The binder covers a helical stretch of its target and the loops on either side, a surface where a small hydrophobic patch lies between acidic side chains. The target is the acyl carrier protein of Thiolapillus sp., and the binder is a 94-residue minibinder. All structures and binding changes here are computed, and none has been checked by measurement.

Target sequence: TMIDDPTKDTIVQLAKDYLGENGYLTPPDVTLKSGLAEELELDSLDSVGLLTYIEDTLGFAVPQEEARGIRTLQDIYNCYKEYA

Starting binder: PEELDRHARALEGRISDRDRRMLSLMAWIVLYDGIDEPGATSPEAEARRERLFQKFLRILRGIIEEYGSPALVLLERFVIREFHAGKEERRRLQ

Predicted complex (target, then binder):
Amino acid sequence: TMIDDPTKDTIVQLAKDYLGENGYLTPPDVTLKSGLAEELELDSLDSVGLLTYIEDTLGFAVPQEEARGIRTLQDIYNCYKEYA
Amino acid sequence: PEELDRHARALEGRISDRDRRMLSLMAWIVLYDGIDEPGATSPEAEARRERLFQKFLRILRGIIEEYGSPALVLLERFVIREFHAGKEERRRLQ
């Protein structure tokens, strides 16, 4: 929408928190376009862990089939919009 | 073994969707060498696989501490399940 959705900023901040808590360097320009593997450099276990962290914090659940396709924080936000 | 299998079936009926997702990923890690970078053989890739495997073991230990050895049998069931599911996908990529 034209109106900024604060959930977008929350997802970015949760990703930064997760990176710090799990010993990753936080890139300076984390955005919704950031790839979990490519830009955030998460391995597969931590990528699933990040999704779970965001799901638990925001109170939603992504079906397993759709979770396998998540590549970016934008993908997580899109799932939030659909399943929240 | 029969008792463990019974407990593993009961456990599968009670685990959350999120635990199921983690077990499914763990099954993939068992099946596929270098899941994050398949086929890579550099020393750096080996180091990354070793770190991933150590995380895998830590998570597995936590699951066993929480649920007992039936969790190992459940992981085995997921490995078999994912093996059959991944077989079609590999054929498509070839």
């Amino acid at each position: 929408t034209m109106i900024d959705d604060p959930t977008k900023d929350t997802i970015v901040q949760l990703a930064k928190d997760y990176l710090g808590e799990n010993g990753y360097l936080t890139p300076p320009d984390v955005t919704l376009k950031s790839g979990l593997a490519e830009e955030l450099e998460l391995d597969s276990l931590d990528s699933v862990g990040l999704l779970t962290y965001i799901e638990d914090t925001l109170g939603f659940a992504v079906p397993q089939e759709e979770a396998r396709g998540i590549r970016t924080l934008q993908d997580i936000y899109n799932c939030y919009k659909e399943y929240a | 073994p029969e008792e463990l299998d019974r407990h593993a079936r009961a456990l599968e009926g009670r685990i959350s969707d999120r635990d199921r997702r983690m077990l499914s990923l763990m099954a993939w890690i068992v099946l596929y060498d270098g899941i994050d970078e398949p086929g890579a053989t550099s020393p750096e890739a080996e180091a990354r696989r070793e770190r991933l495997f150590q995380k895998f073991l830590r998570i597995l230990r936590g699951i066993i501490e929480e649920y007992g050895s039936p969790a190992l049998v459940l992981l085995e069931r997921f490995v078999i399940r994912e093996f059959h599911a991944g077989k079609e996908e590999r054929r498509r990529l070839q």

In the starting model, the binder's second and third helices cover the target's hydrophobic L45 and V48. Binder R18 and R21 pair with target D56 and E55, while binder K55 pairs with target D43 and D46. Each variant makes one swap in the baseline, meaning the best design so far, and is compared with it.

Binding-wise, the L52→I variant is predicted to be severely impaired. In the baseline, L52 on the binder's third helix rests against target D43 and L45, but with isoleucine the complex cannot be modelled reliably. The two side chains are the same size, so the likely problem is shape: isoleucine branches closer to the backbone.

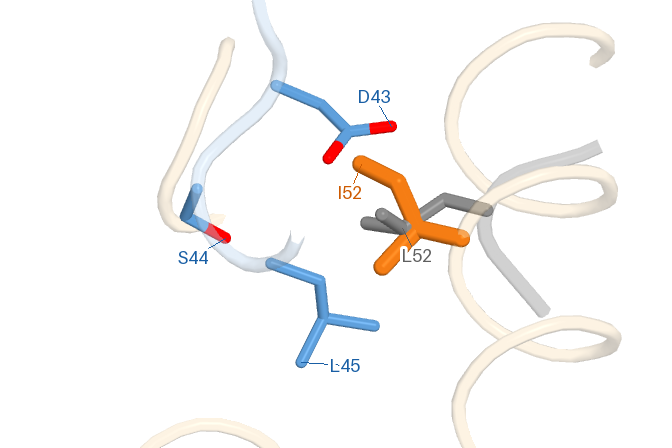
The L52→I swap, with the old side chain in gray, the new one in orange and target D43, S44 and L45 in blue. These views use one predicted model apiece and draw its polar contacts as dashes; the text goes by what most predictions agree on, which may be fewer bonds.

The D36→G change seems to hurt predicted binding. D36, in a binder loop, lies against target D43 and S44 and hydrogen-bonds to the serine's side chain and backbone. The glycine variant has no dependable placement on the target, perhaps because it gives up those bonds and loosens the loop.

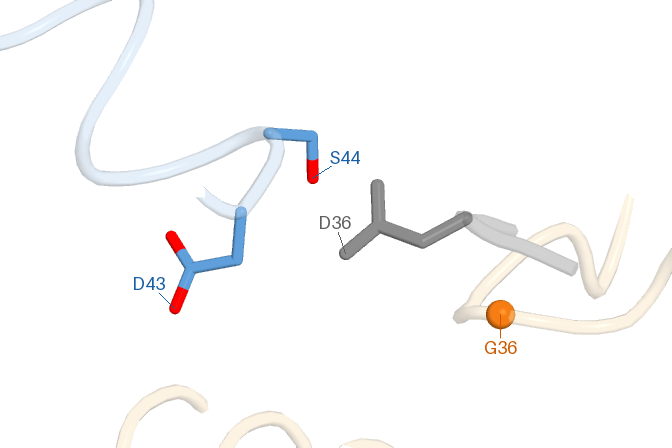
Binder D36→G beside target D43 and S44.

Basically, I29→V pushes predicted binding downward. I29 on the binder's second helix touches target L45, and the valine variant's position on the target is uncertain. Valine is only one carbon smaller, which suggests that this hydrophobic contact needs the full reach of isoleucine.

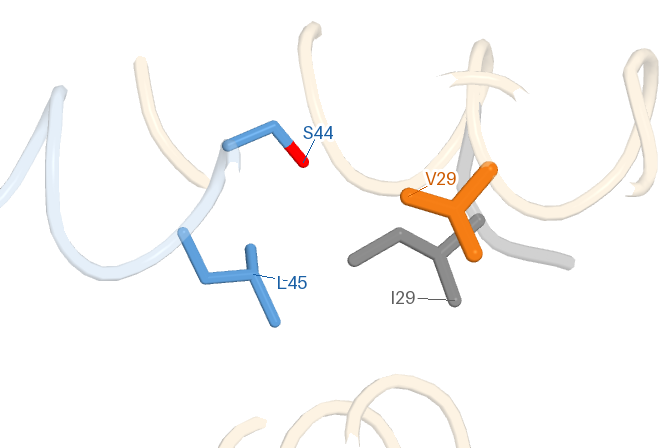
Binder I29→V with target S44 and L45.

For binding, the K55→W variant is computed to be much worse. From the binder's third helix, K55 forms salt bridges with target D43 and D46 and a hydrogen bond with target Y24. Tryptophan is bulky and cannot balance the acids' charge, which may be why no convincing complex emerges.

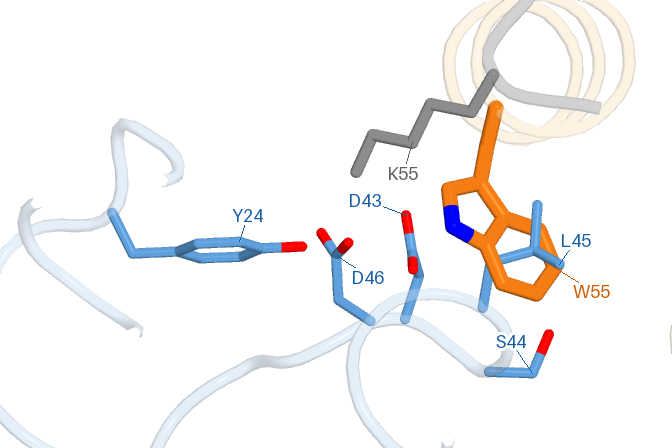
The K55→W variant laid onto the baseline's pose, with target Y24, D43, S44, L45 and D46.

The I59→M swap appears to hurt badly in the prediction. I59, on the binder's third helix, is another neighbor of target L45, and the methionine variant has no clear bound arrangement. Both residues are hydrophobic, so a longer, more flexible chain is presumably a poor substitute for a compact, branched one.

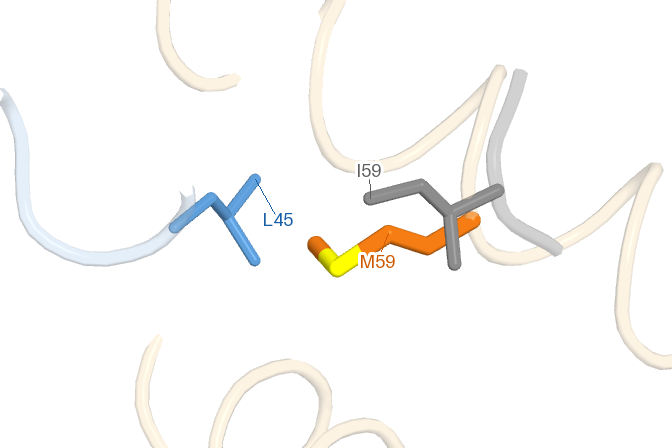
The I59→M variant overlaid on the baseline's pose, next to target L45.

In short, D36→T lowers expected binding. The binder aspartate's hydrogen bonds to target S44 give way to a model too uncertain to read. Threonine can also hydrogen-bond, but its short, neutral side chain apparently cannot stand in for a carboxylate.

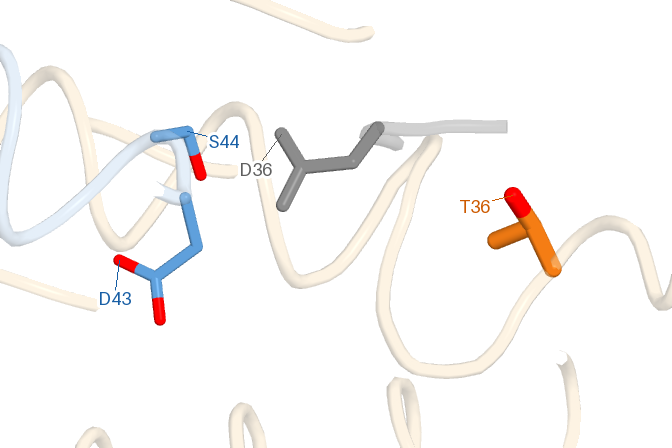
The D36→T variant placed on the baseline's pose, with target D43 and S44.

Binding-wise, the R21→F variant is modelled as heavily impaired. R21, on the binder's second helix, lies along target V48 and L51, hydrogen-bonds to T52 and forms a salt bridge with E55. Phenylalanine yields no trustworthy complex, plausibly because its ring could replace only the nonpolar part of that work.

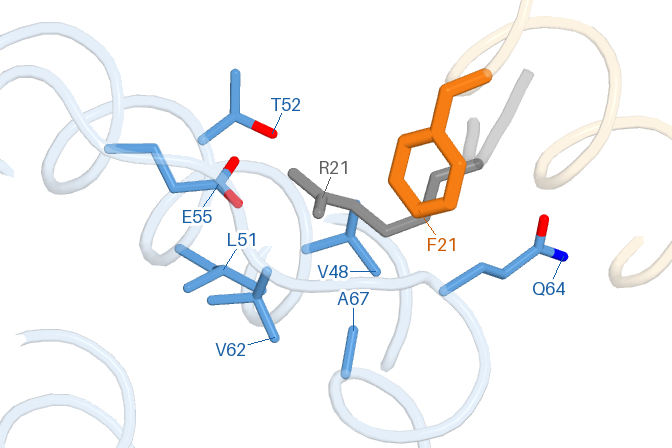
Binder R21→F among target residues including V48, L51, T52 and E55.

The D36→L change looks harmful in the calculation. Leucine resembles aspartate in outline, but its side chain cannot supply the binder loop's hydrogen bonds to target S44. The variant finds no well-defined seat, which suggests that filling the space is not enough.

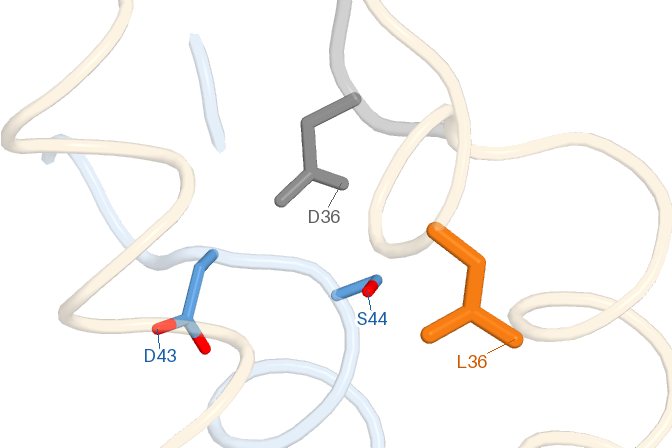
The D36→L variant superimposed on the baseline's pose, near target D43 and S44.

Basically, K55→L sends predicted binding sharply downward. Leucine cannot reproduce the binder lysine's salt bridges to target D43 and D46, and the docking is unreliable. Since a moderate hydrophobic residue and the much larger tryptophan both fare poorly, the lost charge and hydrogen bonding are likelier causes than bulk.

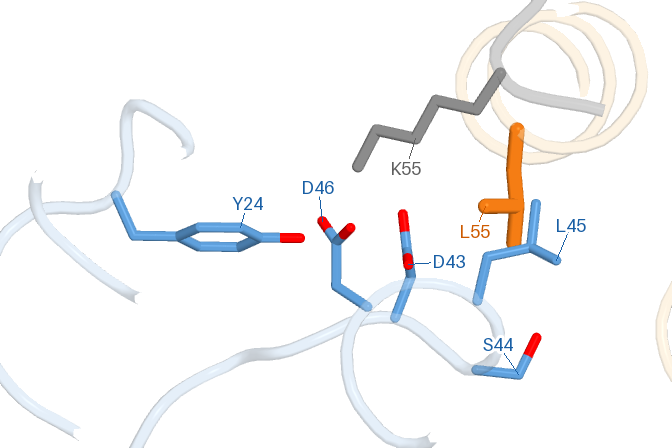
The K55→L variant laid onto the baseline's pose, with target Y24, D43, S44, L45 and D46.

In binding terms, the D36→A variant is predicted to be impaired. Alanine keeps no lasting contact with the target, where aspartate met D43 and S44, and binder S24 also loses its hydrogen bond to target Q64. Together with glycine, threonine and leucine, this suggests that the starting design benefits from a carboxylate near target S44.

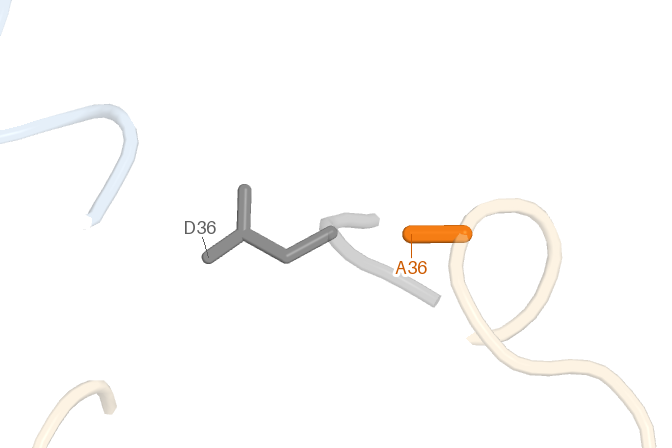
Binder D36→A, with the old binder laid onto the new pose and no target residue close enough to draw.

The D33→E change seems to help predicted binding. D33, in the same binder loop, has no regular partner on the target, whereas glutamate hydrogen-bonds to target S44, probably thanks to its extra carbon of reach. Binder D36 meanwhile loses its hydrogen bonds to that serine and its contact with target D43, so one acid appears to take over from the other. E33 is carried forward in the new baseline.

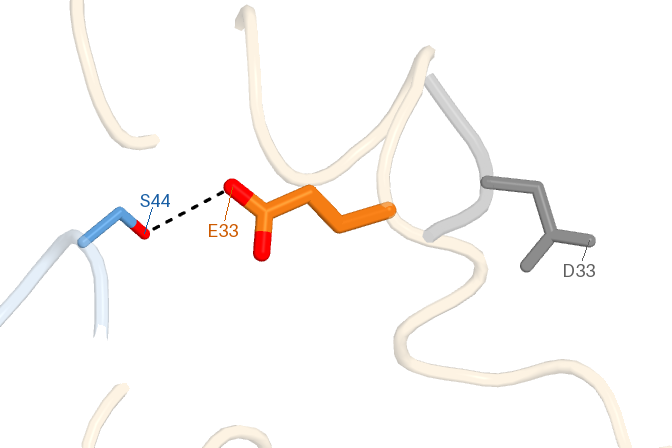
Binder D33→E with target S44.

Made on this baseline, L52→I drives computed binding far downward. Binder L52 still sits against target D43 and L45, and isoleucine again leaves the complex poorly defined. The preference for leucine's shape seems to hold with either version of the loop, and L52 stays.

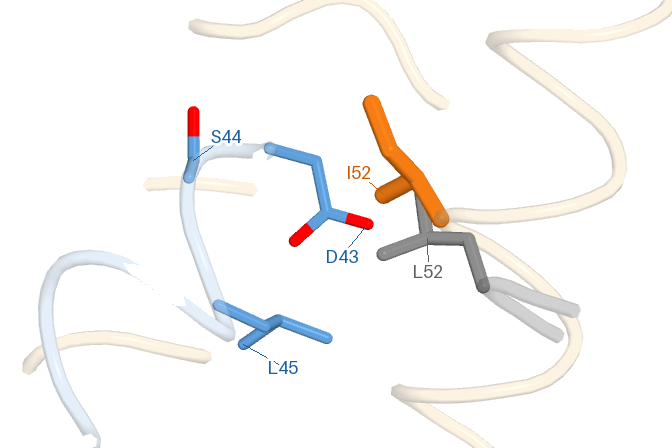
Binder L52→I in the E33 background, with target D43, S44 and L45.

Binding-wise, the R20→W variant is predicted to be greatly improved. R20, on the binder's second helix, only grazes target Q64, and tryptophan has no consistent contact with the target at all. Elsewhere, binder R18 gains packing against target D56, binder M22 against target T52, and binder M26 against target L45. Binder R21 lets go of target L51 and its hydrogen bond to T52, and the bond between binder S24 and target Q64 disappears.

The helix may be settling differently on the target, though the tryptophan's own contacts do not explain the gain. W20 joins E33 in the baseline.

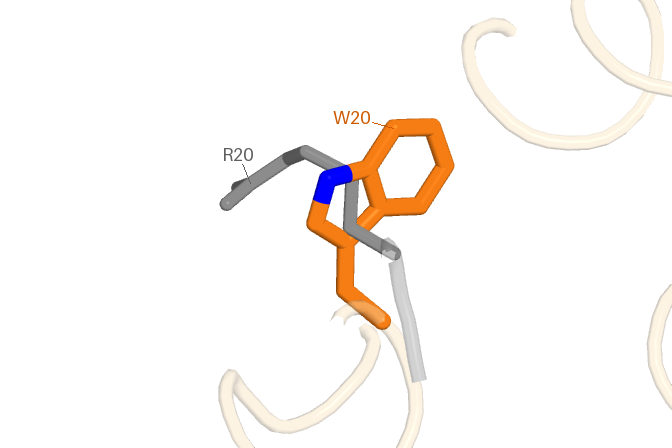
Binder R20→W, with the old binder laid onto the new pose and no target residue near enough to show.

The I35→E change seems to do next to nothing in the prediction. Neither residue at this binder loop position holds on to the target. Farther off, binder R18 gains contact with target Y53 and loses its salt bridge to D56, while binder R21 gains packing against target E55 and a hydrogen bond to the backbone of V62. These shifts may cancel out, and the baseline keeps I35.

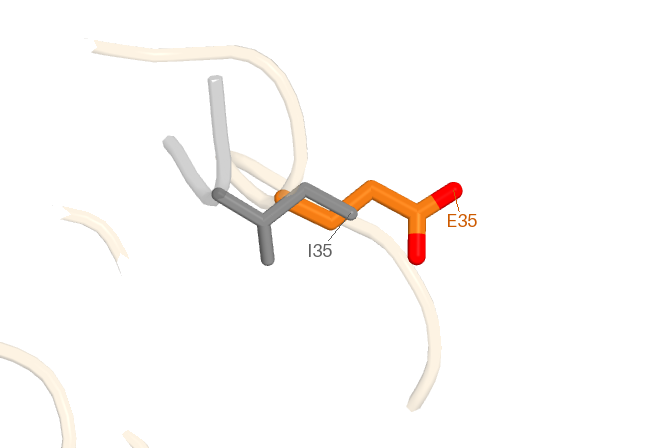
Binder I35→E, with no target residue close enough to draw.

Basically, R9→N moves expected binding nowhere much. The position is on the binder's first helix, where neither arginine nor asparagine engages the target in a sustained way. That probably explains the indifference, and the swap is not kept.

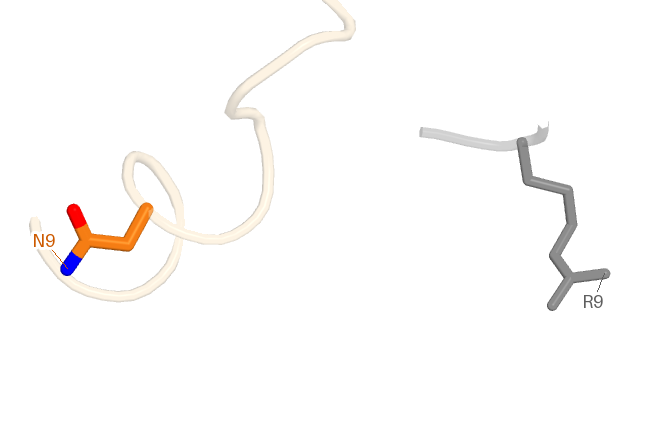
Binder R9→N, with the old binder overlaid on the new pose and no target residue within drawing range.

For binding, the M26→L variant is computed to be strongly impaired. In the baseline, M26 on the binder's second helix nestles against target L45 and V48, while leucine gives no credible bound model. Methionine's slim, flexible chain may fit where a forked one cannot, and it is retained.

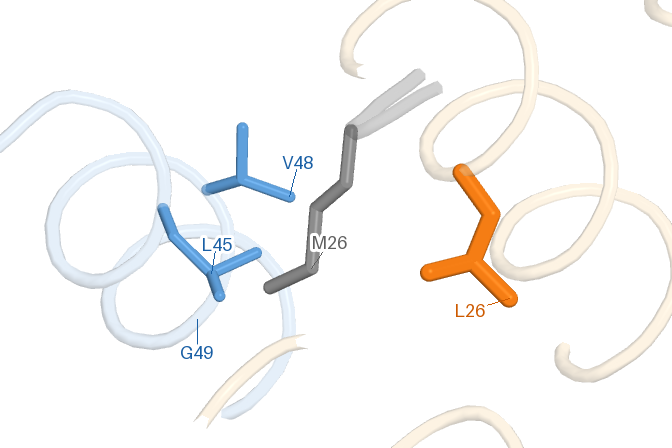
Binder M26→L with target L45, V48 and G49.

The best design overall carries D33→E and R20→W. It is predicted to bind far better than the start, and its interface is modelled with confidence.

Final binder: PEELDRHARALEGRISDRDWRMLSLMAWIVLYEGIDEPGATSPEAEARRERLFQKFLRILRGIIEEYGSPALVLLERFVIREFHAGKEERRRLQ

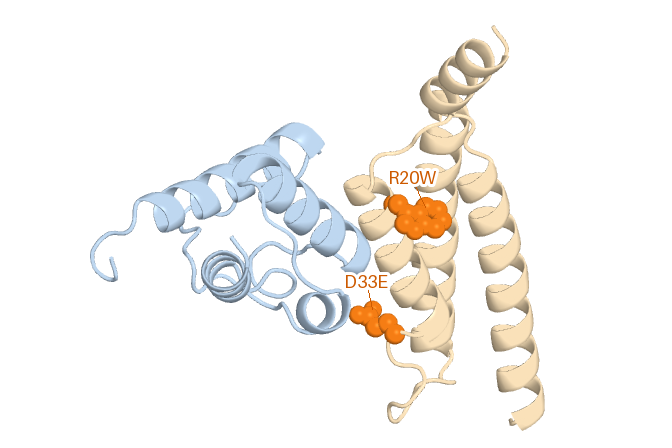
The whole final complex, with the target in pale blue, the binder in pale orange and the changed side chains, W20 and E33, as orange spheres.

The predictions favor a binder that fits closely around target L45 and V48. In the final model, binder L25, M26, I29 and L52 provide that hydrophobic cover, with M22 against target T52 and W28 against target R68. Shape appears to matter as well as hydrophobicity: methionine is preferred to leucine at binder position 26, isoleucine to valine at 29, and leucine to isoleucine at 52. Isoleucine is also preferred to methionine at 59, which touches target L45 in the starting model.

Around this patch, the models favor positive side chains facing the target's acids, with binder R18 at target D56, binder R21 at target E55, and binder K55 at target D43 and D46. They also favor an acidic loop residue that reaches target S44, a role filled by binder E33 alongside a hydrogen bond from binder R48. Tryptophan is favored at binder position 20, apparently for an indirect reason.

The swaps to avoid, on these predictions, are those that put hydrophobic residues in place of binder R21 or K55, remove the carboxylate serving target S44, or reshape the side chains around target L45, even when the change looks conservative.